# Designing a minibinder against a Brachybacterium DUF4232 protein

The target is a DUF4232 domain-containing protein from Brachybacterium.

Target sequence: MKELSFDETAPVADELVVEVVAVDSVTAGRDIPGEVRGPAVKVQIQVENVGDRPVDTSGASVNLTYGDDDRIPAPAVVDDTSAVLPFSLEPGDTAVATYTFSVPLDYAGNVRIMVDVLAEEPDVVFTGPRP

Starting binder, 68 residues: HEPFTPEELDALGAYLFRRVEATRRKIKAIEKNKGLSPEERALRIAGLQANLQIVIYQILRRLADRQQ

Predicted structure:
Amino acid sequence: MKELSFDETAPVADELVVEVVAVDSVTAGRDIPGEVRGPAVKVQIQVENVGDRPVDTSGASVNLTYGDDDRIPAPAVVDDTSAVLPFSLEPGDTAVATYTFSVPLDYAGNVRIMVDVLAEEPDVVFTGPRP
Amino acid sequence: HEPFTPEELDALGAYLFRRVEATRRKIKAIEKNKGLSPEERALRIAGLQANLQIVIYQILRRLADRQQ
């Protein structure tokens, strides 16, 4: 597991480079039944295939925890800006995944963004202040 | 704006099916992974479920936009 700040980049195997391109404070809660509008953190993760073969990114996922030592899972909120990685990322291509996570407005500590892009590799963890 | 063709609807269905299958396979692998704590397992499963929710939302939105 690599632990990085928001302005660092993460090579994963010889195949991918992962980075956070945005971490923003937003108000979320839109077109999903049962969803409540509330404070959230929107995260944009860029993944580039720097290898020479297509990479299977179909099982990739992003999570956010907050509360520092408490590692509180933030519920995901889906809206019009949400985007998953493609099934496959061709050599030289990039893709941006966008996720929104519910985080209380009064939480002022760090958030931890866990990016799982390849099953046989450790997750990449980006840590930084709540925006 | 044009209604969806049968070919377009078939492609959306196929895309959704592929996403569901990929998600199910990853969740099964996570459930069988004895090296994960219950908390780690729950977090990873939640992330995969969020991915599928995004896919479903985008498909439903495309269908709704064409009907207007």

All structures and outcomes here are computed predictions, not experimental measurements.

## The middle of helix 2 and its surroundings

Trial 1 makes the binder substitutions Gln53→Glu and Arg62→Ala, and predicted affinity is essentially unchanged. On helix 2, Glu53 rests against target Val78, which the glutamine only grazed. Position 62 makes no lasting contact with the target in either form. Elsewhere, binder Lys26 loses its salt bridge to target Asp116. The starting design remains the current lead.

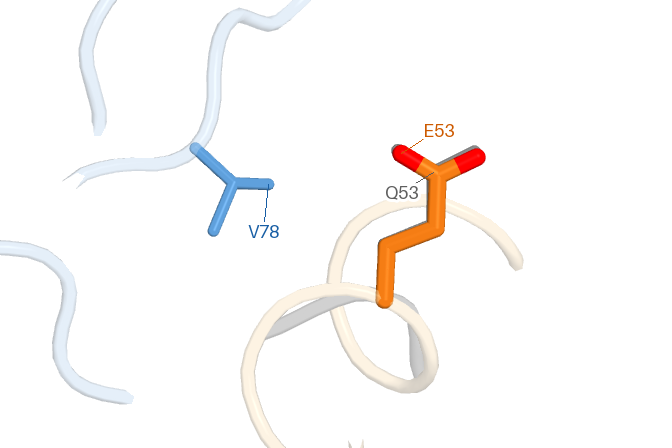
Gln53→Glu beside target Val78, with the old side chain in gray, the new one in orange and target residues in blue. The close-ups each come from a single predicted structure, whose polar contacts are dashed; the description keeps to bonds found in a majority of the models.

Trial 2 combines Arg19→Met on helix 1 with Ala50→Leu on helix 2, and the calculation shows no clear preference. Met19 stays against target Phe87 but cannot make arginine's hydrogen bond to the target Leu85 backbone. Leu50 reaches target Ala76, Tyr99 and Phe101, while binder Gly47 loses its backbone hydrogen bond to target Asn63. Gains and losses may cancel, and neither substitution is kept.

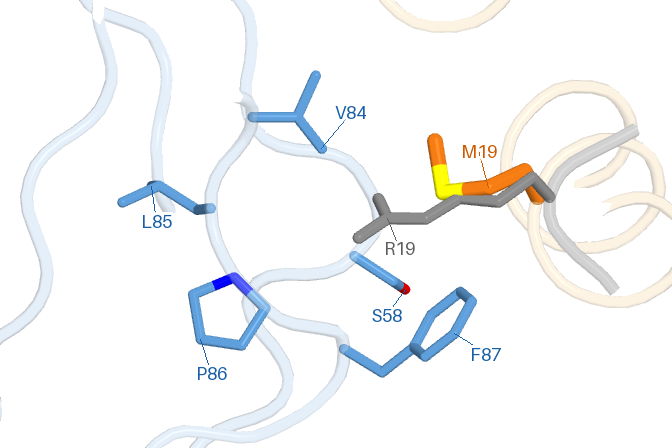
Arg19→Met near target Leu85 and Phe87.

In trial 3, Ala50→Thr alone is predicted to bind more tightly. Alanine hardly reached target Ala76, whereas threonine sits against both Ala76 and Tyr99. It probably fills a small gap without disturbing its neighbors. Leucine also reached these residues, but came with a second substitution and lost contacts nearby. The Thr50 design becomes the current lead.

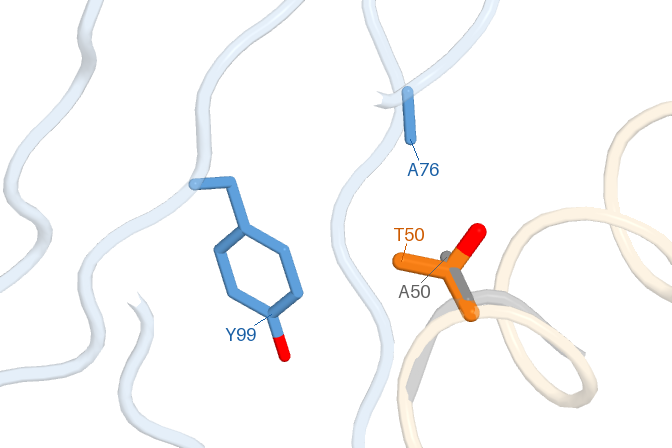
Ala50→Thr with target Ala76 and Tyr99.

## The Phe87 loop and the surface around Asn63 and Asp116

Trial 4 introduces Tyr15→Glu and Arg44→Asp, and the modelled interface deteriorates. Glu15, on helix 1, still touches target Phe87, though without an aromatic ring. On helix 2, Arg44 formed salt bridges with target Asp116 and Asp123, and Asp44 puts a negative charge beside those same carboxylates. Repulsion is the likeliest explanation, although the loss of tyrosine may contribute.

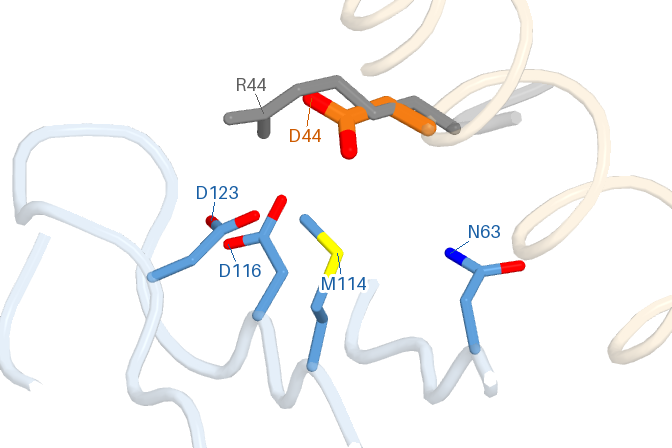
Arg44→Asp near target Asp116 and Asp123.

Trial 5 tests Gln53→Glu by itself on the current lead, with no appreciable change in predicted affinity. Glutamate again lies against target Val78, while binder Leu48 loses contact with target Ser61. A nonpolar valine offers the new charge no partner, which may be why the closer approach earns nothing.

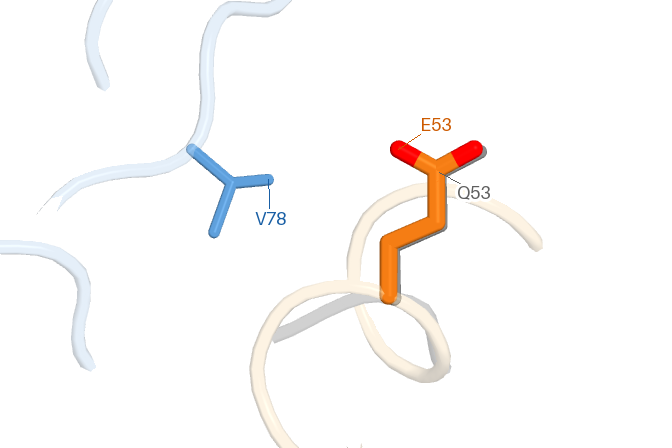
Gln53→Glu next to target Val78.

With Arg19→Ile and Leu48→Ala, trial 6 is predicted to bind about as well as the current lead. Isoleucine keeps the contact with target Phe87 and gives up the hydrogen bond to the Leu85 backbone. Ala48, on helix 2, only brushes target Ser61, where leucine covered Gly59 and Ser61. Neither that hydrogen bond nor leucine's bulk appears essential.

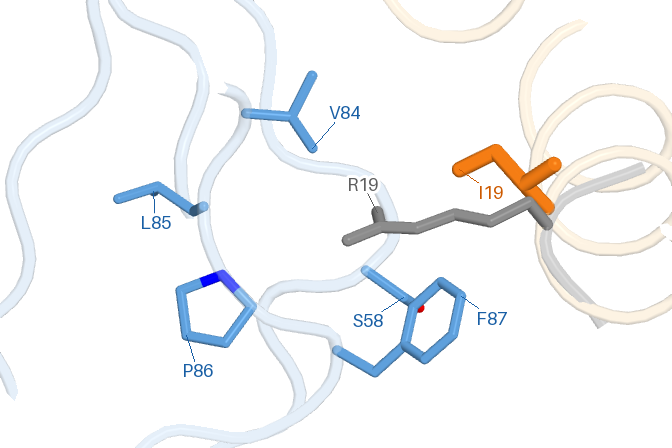
Arg19→Ile beside the target loop from Val84 to Phe87.

Trial 7 pairs Arg18→His with Leu43→Tyr, and the result is predicted to bind more weakly. His18, on helix 1, meets target Phe87 as arginine did. Tyr43, on helix 2, retains leucine's contacts with target Asn63 and Met114, but the backbone hydrogen bonds from binder positions 43 and 47 to Asn63 disappear. The larger ring may shift the helix, though the histidine's effect cannot be separated out.

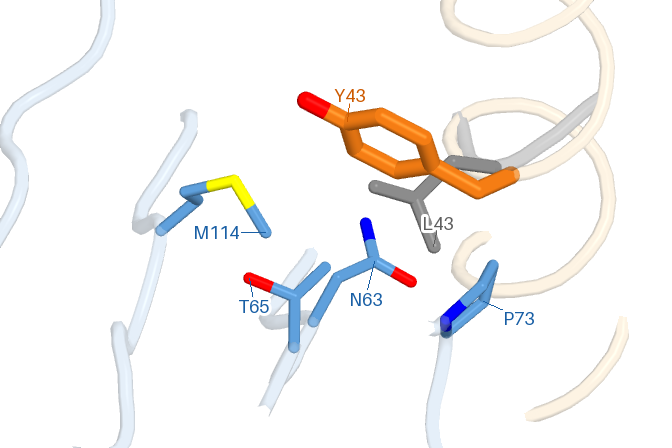
Leu43→Tyr among target Asn63, Thr65, Pro73 and Met114.

The single substitution Leu43→Ile in trial 8 leaves the modelled interface about as good as before. Isoleucine preserves the backbone hydrogen bond and the packing at target Asn63, and exchanges target Met114 for Pro73. An aliphatic side chain of the same size seems interchangeable here, and the current lead keeps leucine.

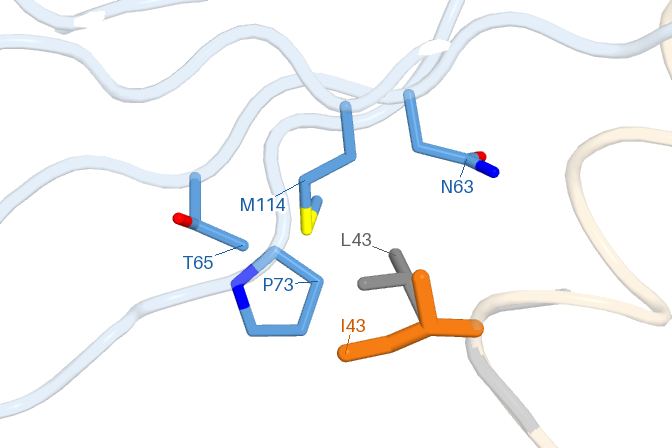
Leu43→Ile with target Asn63, Pro73 and Met114.

In trial 9, Arg19→Asp and Leu48→Gln together decrease predicted affinity. Asp19 loses the hydrogen bond to target Leu85 and scarcely reaches Phe87, and binder Tyr15 also comes away from that ring. Gln48 gives up target Ser61 but hydrogen bonds to the Gly59 backbone. Methionine and isoleucine at 19 lost the Leu85 bond without an evident penalty, so the uncovering of Phe87 is the more plausible cause.

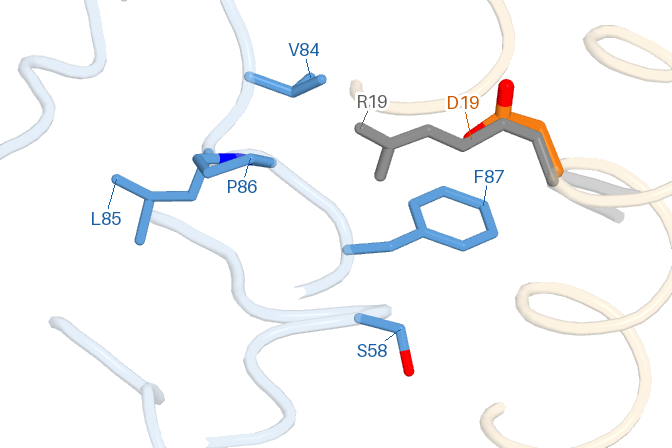
Arg19→Asp near target Leu85 and Phe87.

## The charged contacts of helix 2

Trial 10, carrying Leu43→Ala and Tyr57→Arg, is disfavored by the calculation. Ala43 keeps its backbone hydrogen bond to target Asn63 but is too short to lie against Asn63 and Met114, and binder Gly47 loses its bond to Asn63. Arg57 still contacts target Val78 and Asp79, and replaces tyrosine's hydrogen bond and packing at Asp80 with a salt bridge. Either substitution could be responsible, and the new charge pair does not rescue the combination.

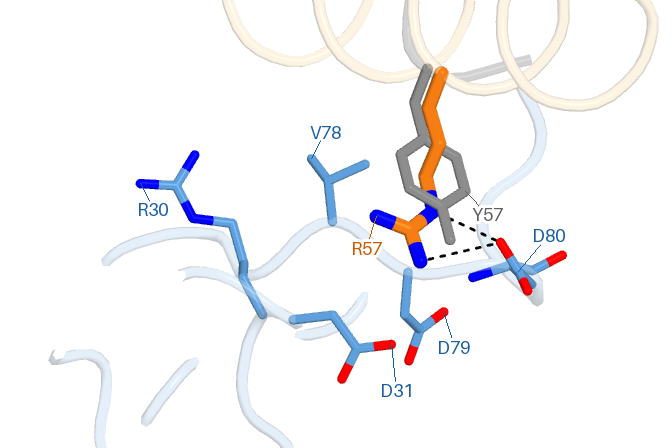
Tyr57→Arg with target Val78, Asp79 and Asp80.

Trial 11 makes Arg44→Lys and Arg61→Lys, and predicted affinity increases. Lys44 maintains the salt bridges to target Asp116 and Asp123. Lys61 rests against target Asp80, without the salt bridge that arginine made. These contacts do not explain the gain, and neither substitution is tested alone. Both enter the current lead.

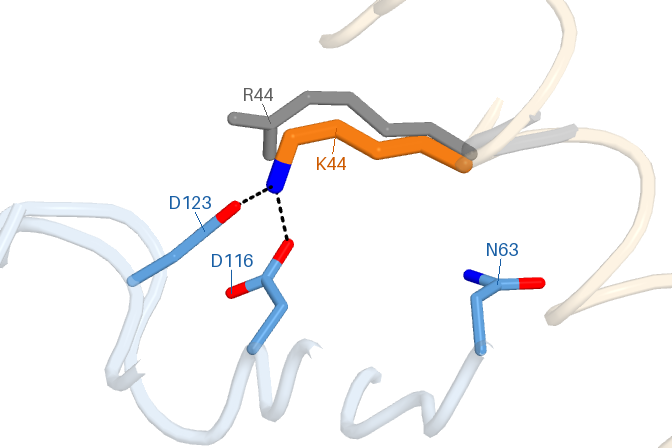
Arg44→Lys near target Asp116 and Asp123.

## Facing target residues 56 to 63

Ala22→Thr, in trial 12, makes little difference to predicted binding. On helix 1, alanine lay just within reach of target Ser58 and Phe87, and threonine settles against Ser58. Binder Leu48 gains contact with target Gly59, while binder Lys26 loses its salt bridge to target Asp116, so the changes may offset each other.

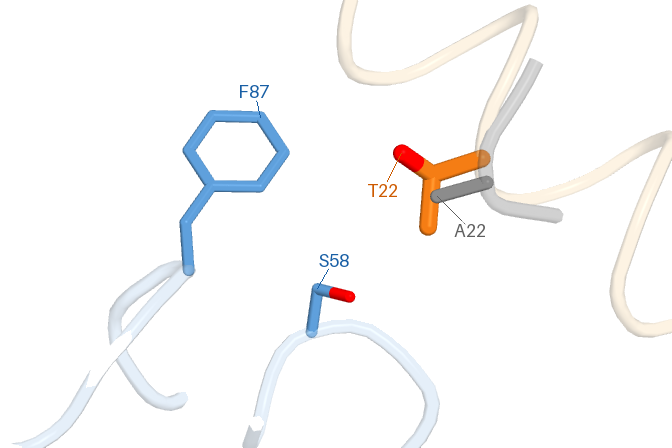
Ala22→Thr with target Ser58 and Phe87.

Trial 13 tries Ala22→Lys, which the calculation neither favors nor disfavors. Lysine extends along target Ser58 and Gly59 and forms a salt bridge with Asp56. Such a pair can yield little when it costs both partners their surrounding water and restricts a flexible side chain. Ala22 stays in the current lead.

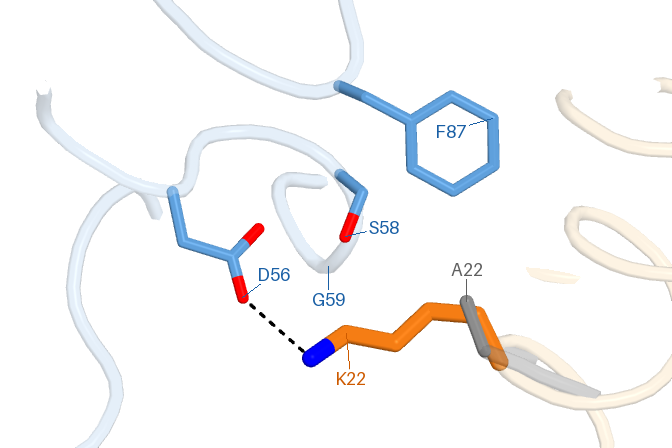
Ala22→Lys near target Asp56, Ser58 and Gly59.

In trial 14, Asn51→Pro leaves predicted affinity roughly level. Asparagine, in the middle of helix 2, hydrogen bonded to target Tyr99 and the Ala60 backbone and touched Val84. Proline contacts target Ser61 instead, and binder residues 43 and 47 lose their backbone bonds to target Asn63. Helix 1 may compensate, since binder Lys26 gains a hydrogen bond to the target Gly59 backbone and contact with Ala119. Proline usually strains a helix, so this tolerance deserves caution. It is not carried forward.

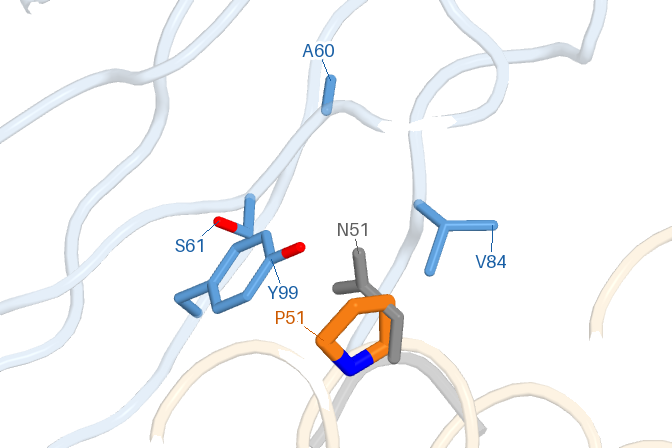
Asn51→Pro among target Ala60, Ser61, Val84 and Tyr99.

Trial 15 introduces Gly47→Tyr and Val55→Tyr on helix 2, and the design is predicted to bind more weakly. Tyr47 keeps its backbone hydrogen bond and now lies against target Asn63 and Met114, while binder Leu43 loses its hold on both. Tyr55 makes fuller contact with target Val84 than valine did. The ring at 47 appears to displace Leu43, and new polar contacts from helix 1 do not make up the difference, though Tyr55 may share the blame.

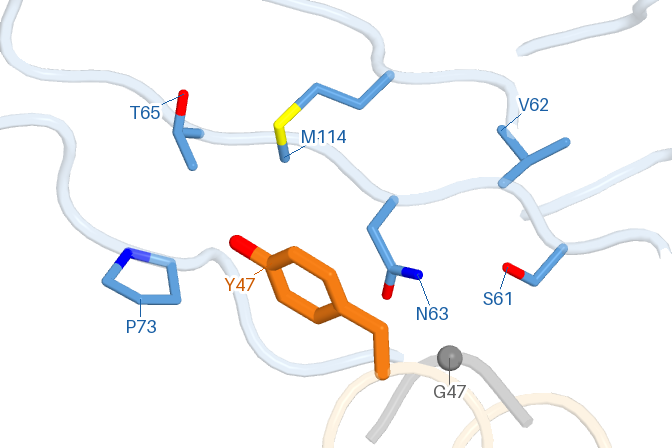
Gly47→Tyr near target Asn63 and Met114.

## Where both helices meet the target

The modelled interface deteriorates in trial 16, which combines Arg19→Phe with Lys44→Asn. Phe19 loses the hydrogen bond to target Leu85 but contacts Val84 as well as Phe87. The short, neutral Asn44 only skims target Asp116 and Asp123, so the salt bridges vanish. Other nonpolar residues were tolerated at 19, and aspartate at 44 also accompanied a decline, which points toward the missing positive charge.

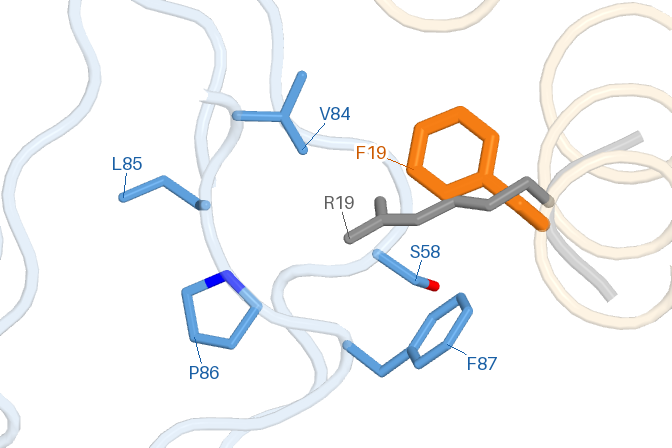
Arg19→Phe beside target Val84, Leu85 and Phe87.

Trial 17 makes Arg18→Tyr and Asn51→Tyr, and predicted affinity decreases sharply. Tyr18 retains contact with target Phe87. Tyr51 still touches target Val84, but trades the hydrogen bonds to Ala60 and Tyr99 for one to the Gly59 backbone, and binder Leu48 leaves target Ser61. Proline lost those same bonds at no clear cost, so their absence is an insufficient explanation. The ring may be too bulky for this site, or the loss of Arg18 may matter, as trial 7 also allows.

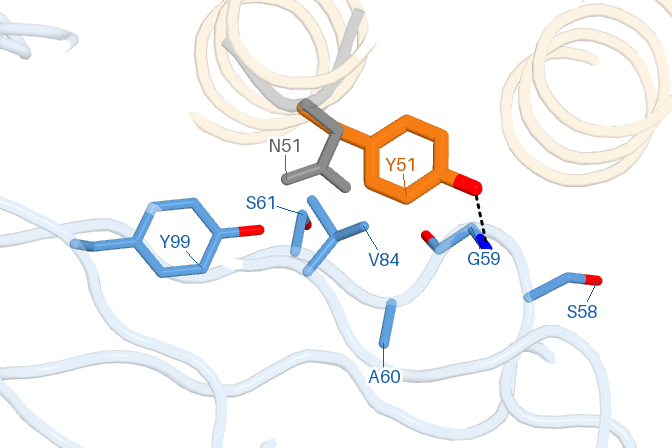
Asn51→Tyr with target Gly59, Ala60, Val84 and Tyr99.

Trial 18 combines Lys26→Arg with Leu48→Gln and is favored by the calculation. Arg26, on helix 1, keeps lysine's salt bridge to target Asp116 and its contact with Gly59. It adds hydrogen bonds to the Gly59 and Val117 backbones and lies against Ala119. Gln48 leaves target Ser61 and also bonds to the Gly59 backbone, while binder Gly47 loses its bond to target Asn63. Arginine's guanidinium and glutamine's amide suit exposed backbone groups, so this network plausibly explains the gain. Neither can take sole credit, and Gln48 also appeared in the disfavored trial 9. Both join the current lead.

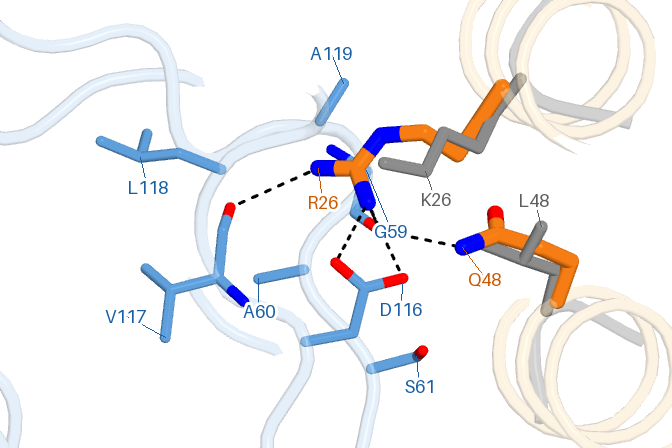
Lys26→Arg and Leu48→Gln near target Gly59, Asp116, Val117 and Ala119.

## The interface as a whole

The best design overall comes from trial 18 and carries Lys26→Arg, Arg44→Lys, Leu48→Gln, Ala50→Thr and Arg61→Lys. It is predicted to bind far more tightly than the starting design, and its interface is modelled with confidence.

Final sequence: HEPFTPEELDALGAYLFRRVEATRRRIKAIEKNKGLSPEERALKIAGQQTNLQIVIYQILKRLADRQQ

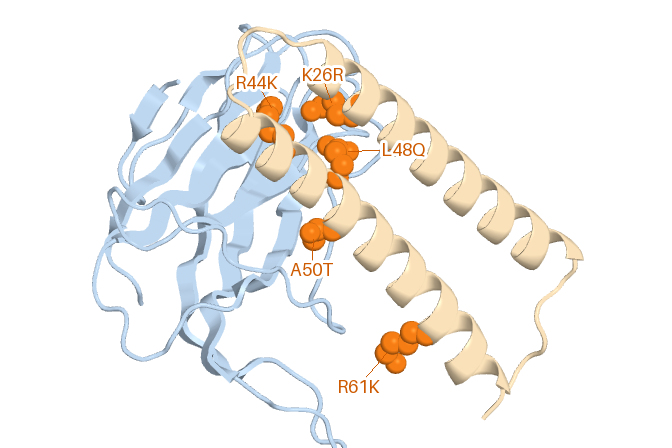
The final complex, with the target in pale blue, the binder in pale orange and side chains that differ from the start as orange spheres.

The predictions favor positive charge facing target Asp116 and Asp123, supplied by lysine or arginine at binder position 44. They also favor Arg26 and Gln48 as a pair, donating hydrogen bonds to the target backbone around Gly59 and Val117.

For packing, the calculation favors threonine at binder position 50 against target Ala76 and Tyr99, the only gain traced to a single substitution. Leucine or isoleucine suits position 43 beside target Asn63, with a small neighbor at 47. Target Phe87 is covered by binder Tyr15, Arg18 and Arg19, and position 19 appears to accept methionine or isoleucine too.

Along helix 2, binder Asn51 bonds to target Ala60 and Tyr99, and Tyr57 and Lys61 meet target Asp80. Binder Ile54 lies against target Val78, Ser82, Val84 and Tyr99, and binder Gln58 bonds to the Ser82 backbone, but these two positions are never varied, so their preferences are unknown.

The predictions argue against aspartate at binder position 19, an acidic or short neutral residue at 44, alanine at 43, and tyrosine at 43, 47 or 51, although each warning rests on paired substitutions. Extra contacts at 22 and 53 bring no predicted benefit.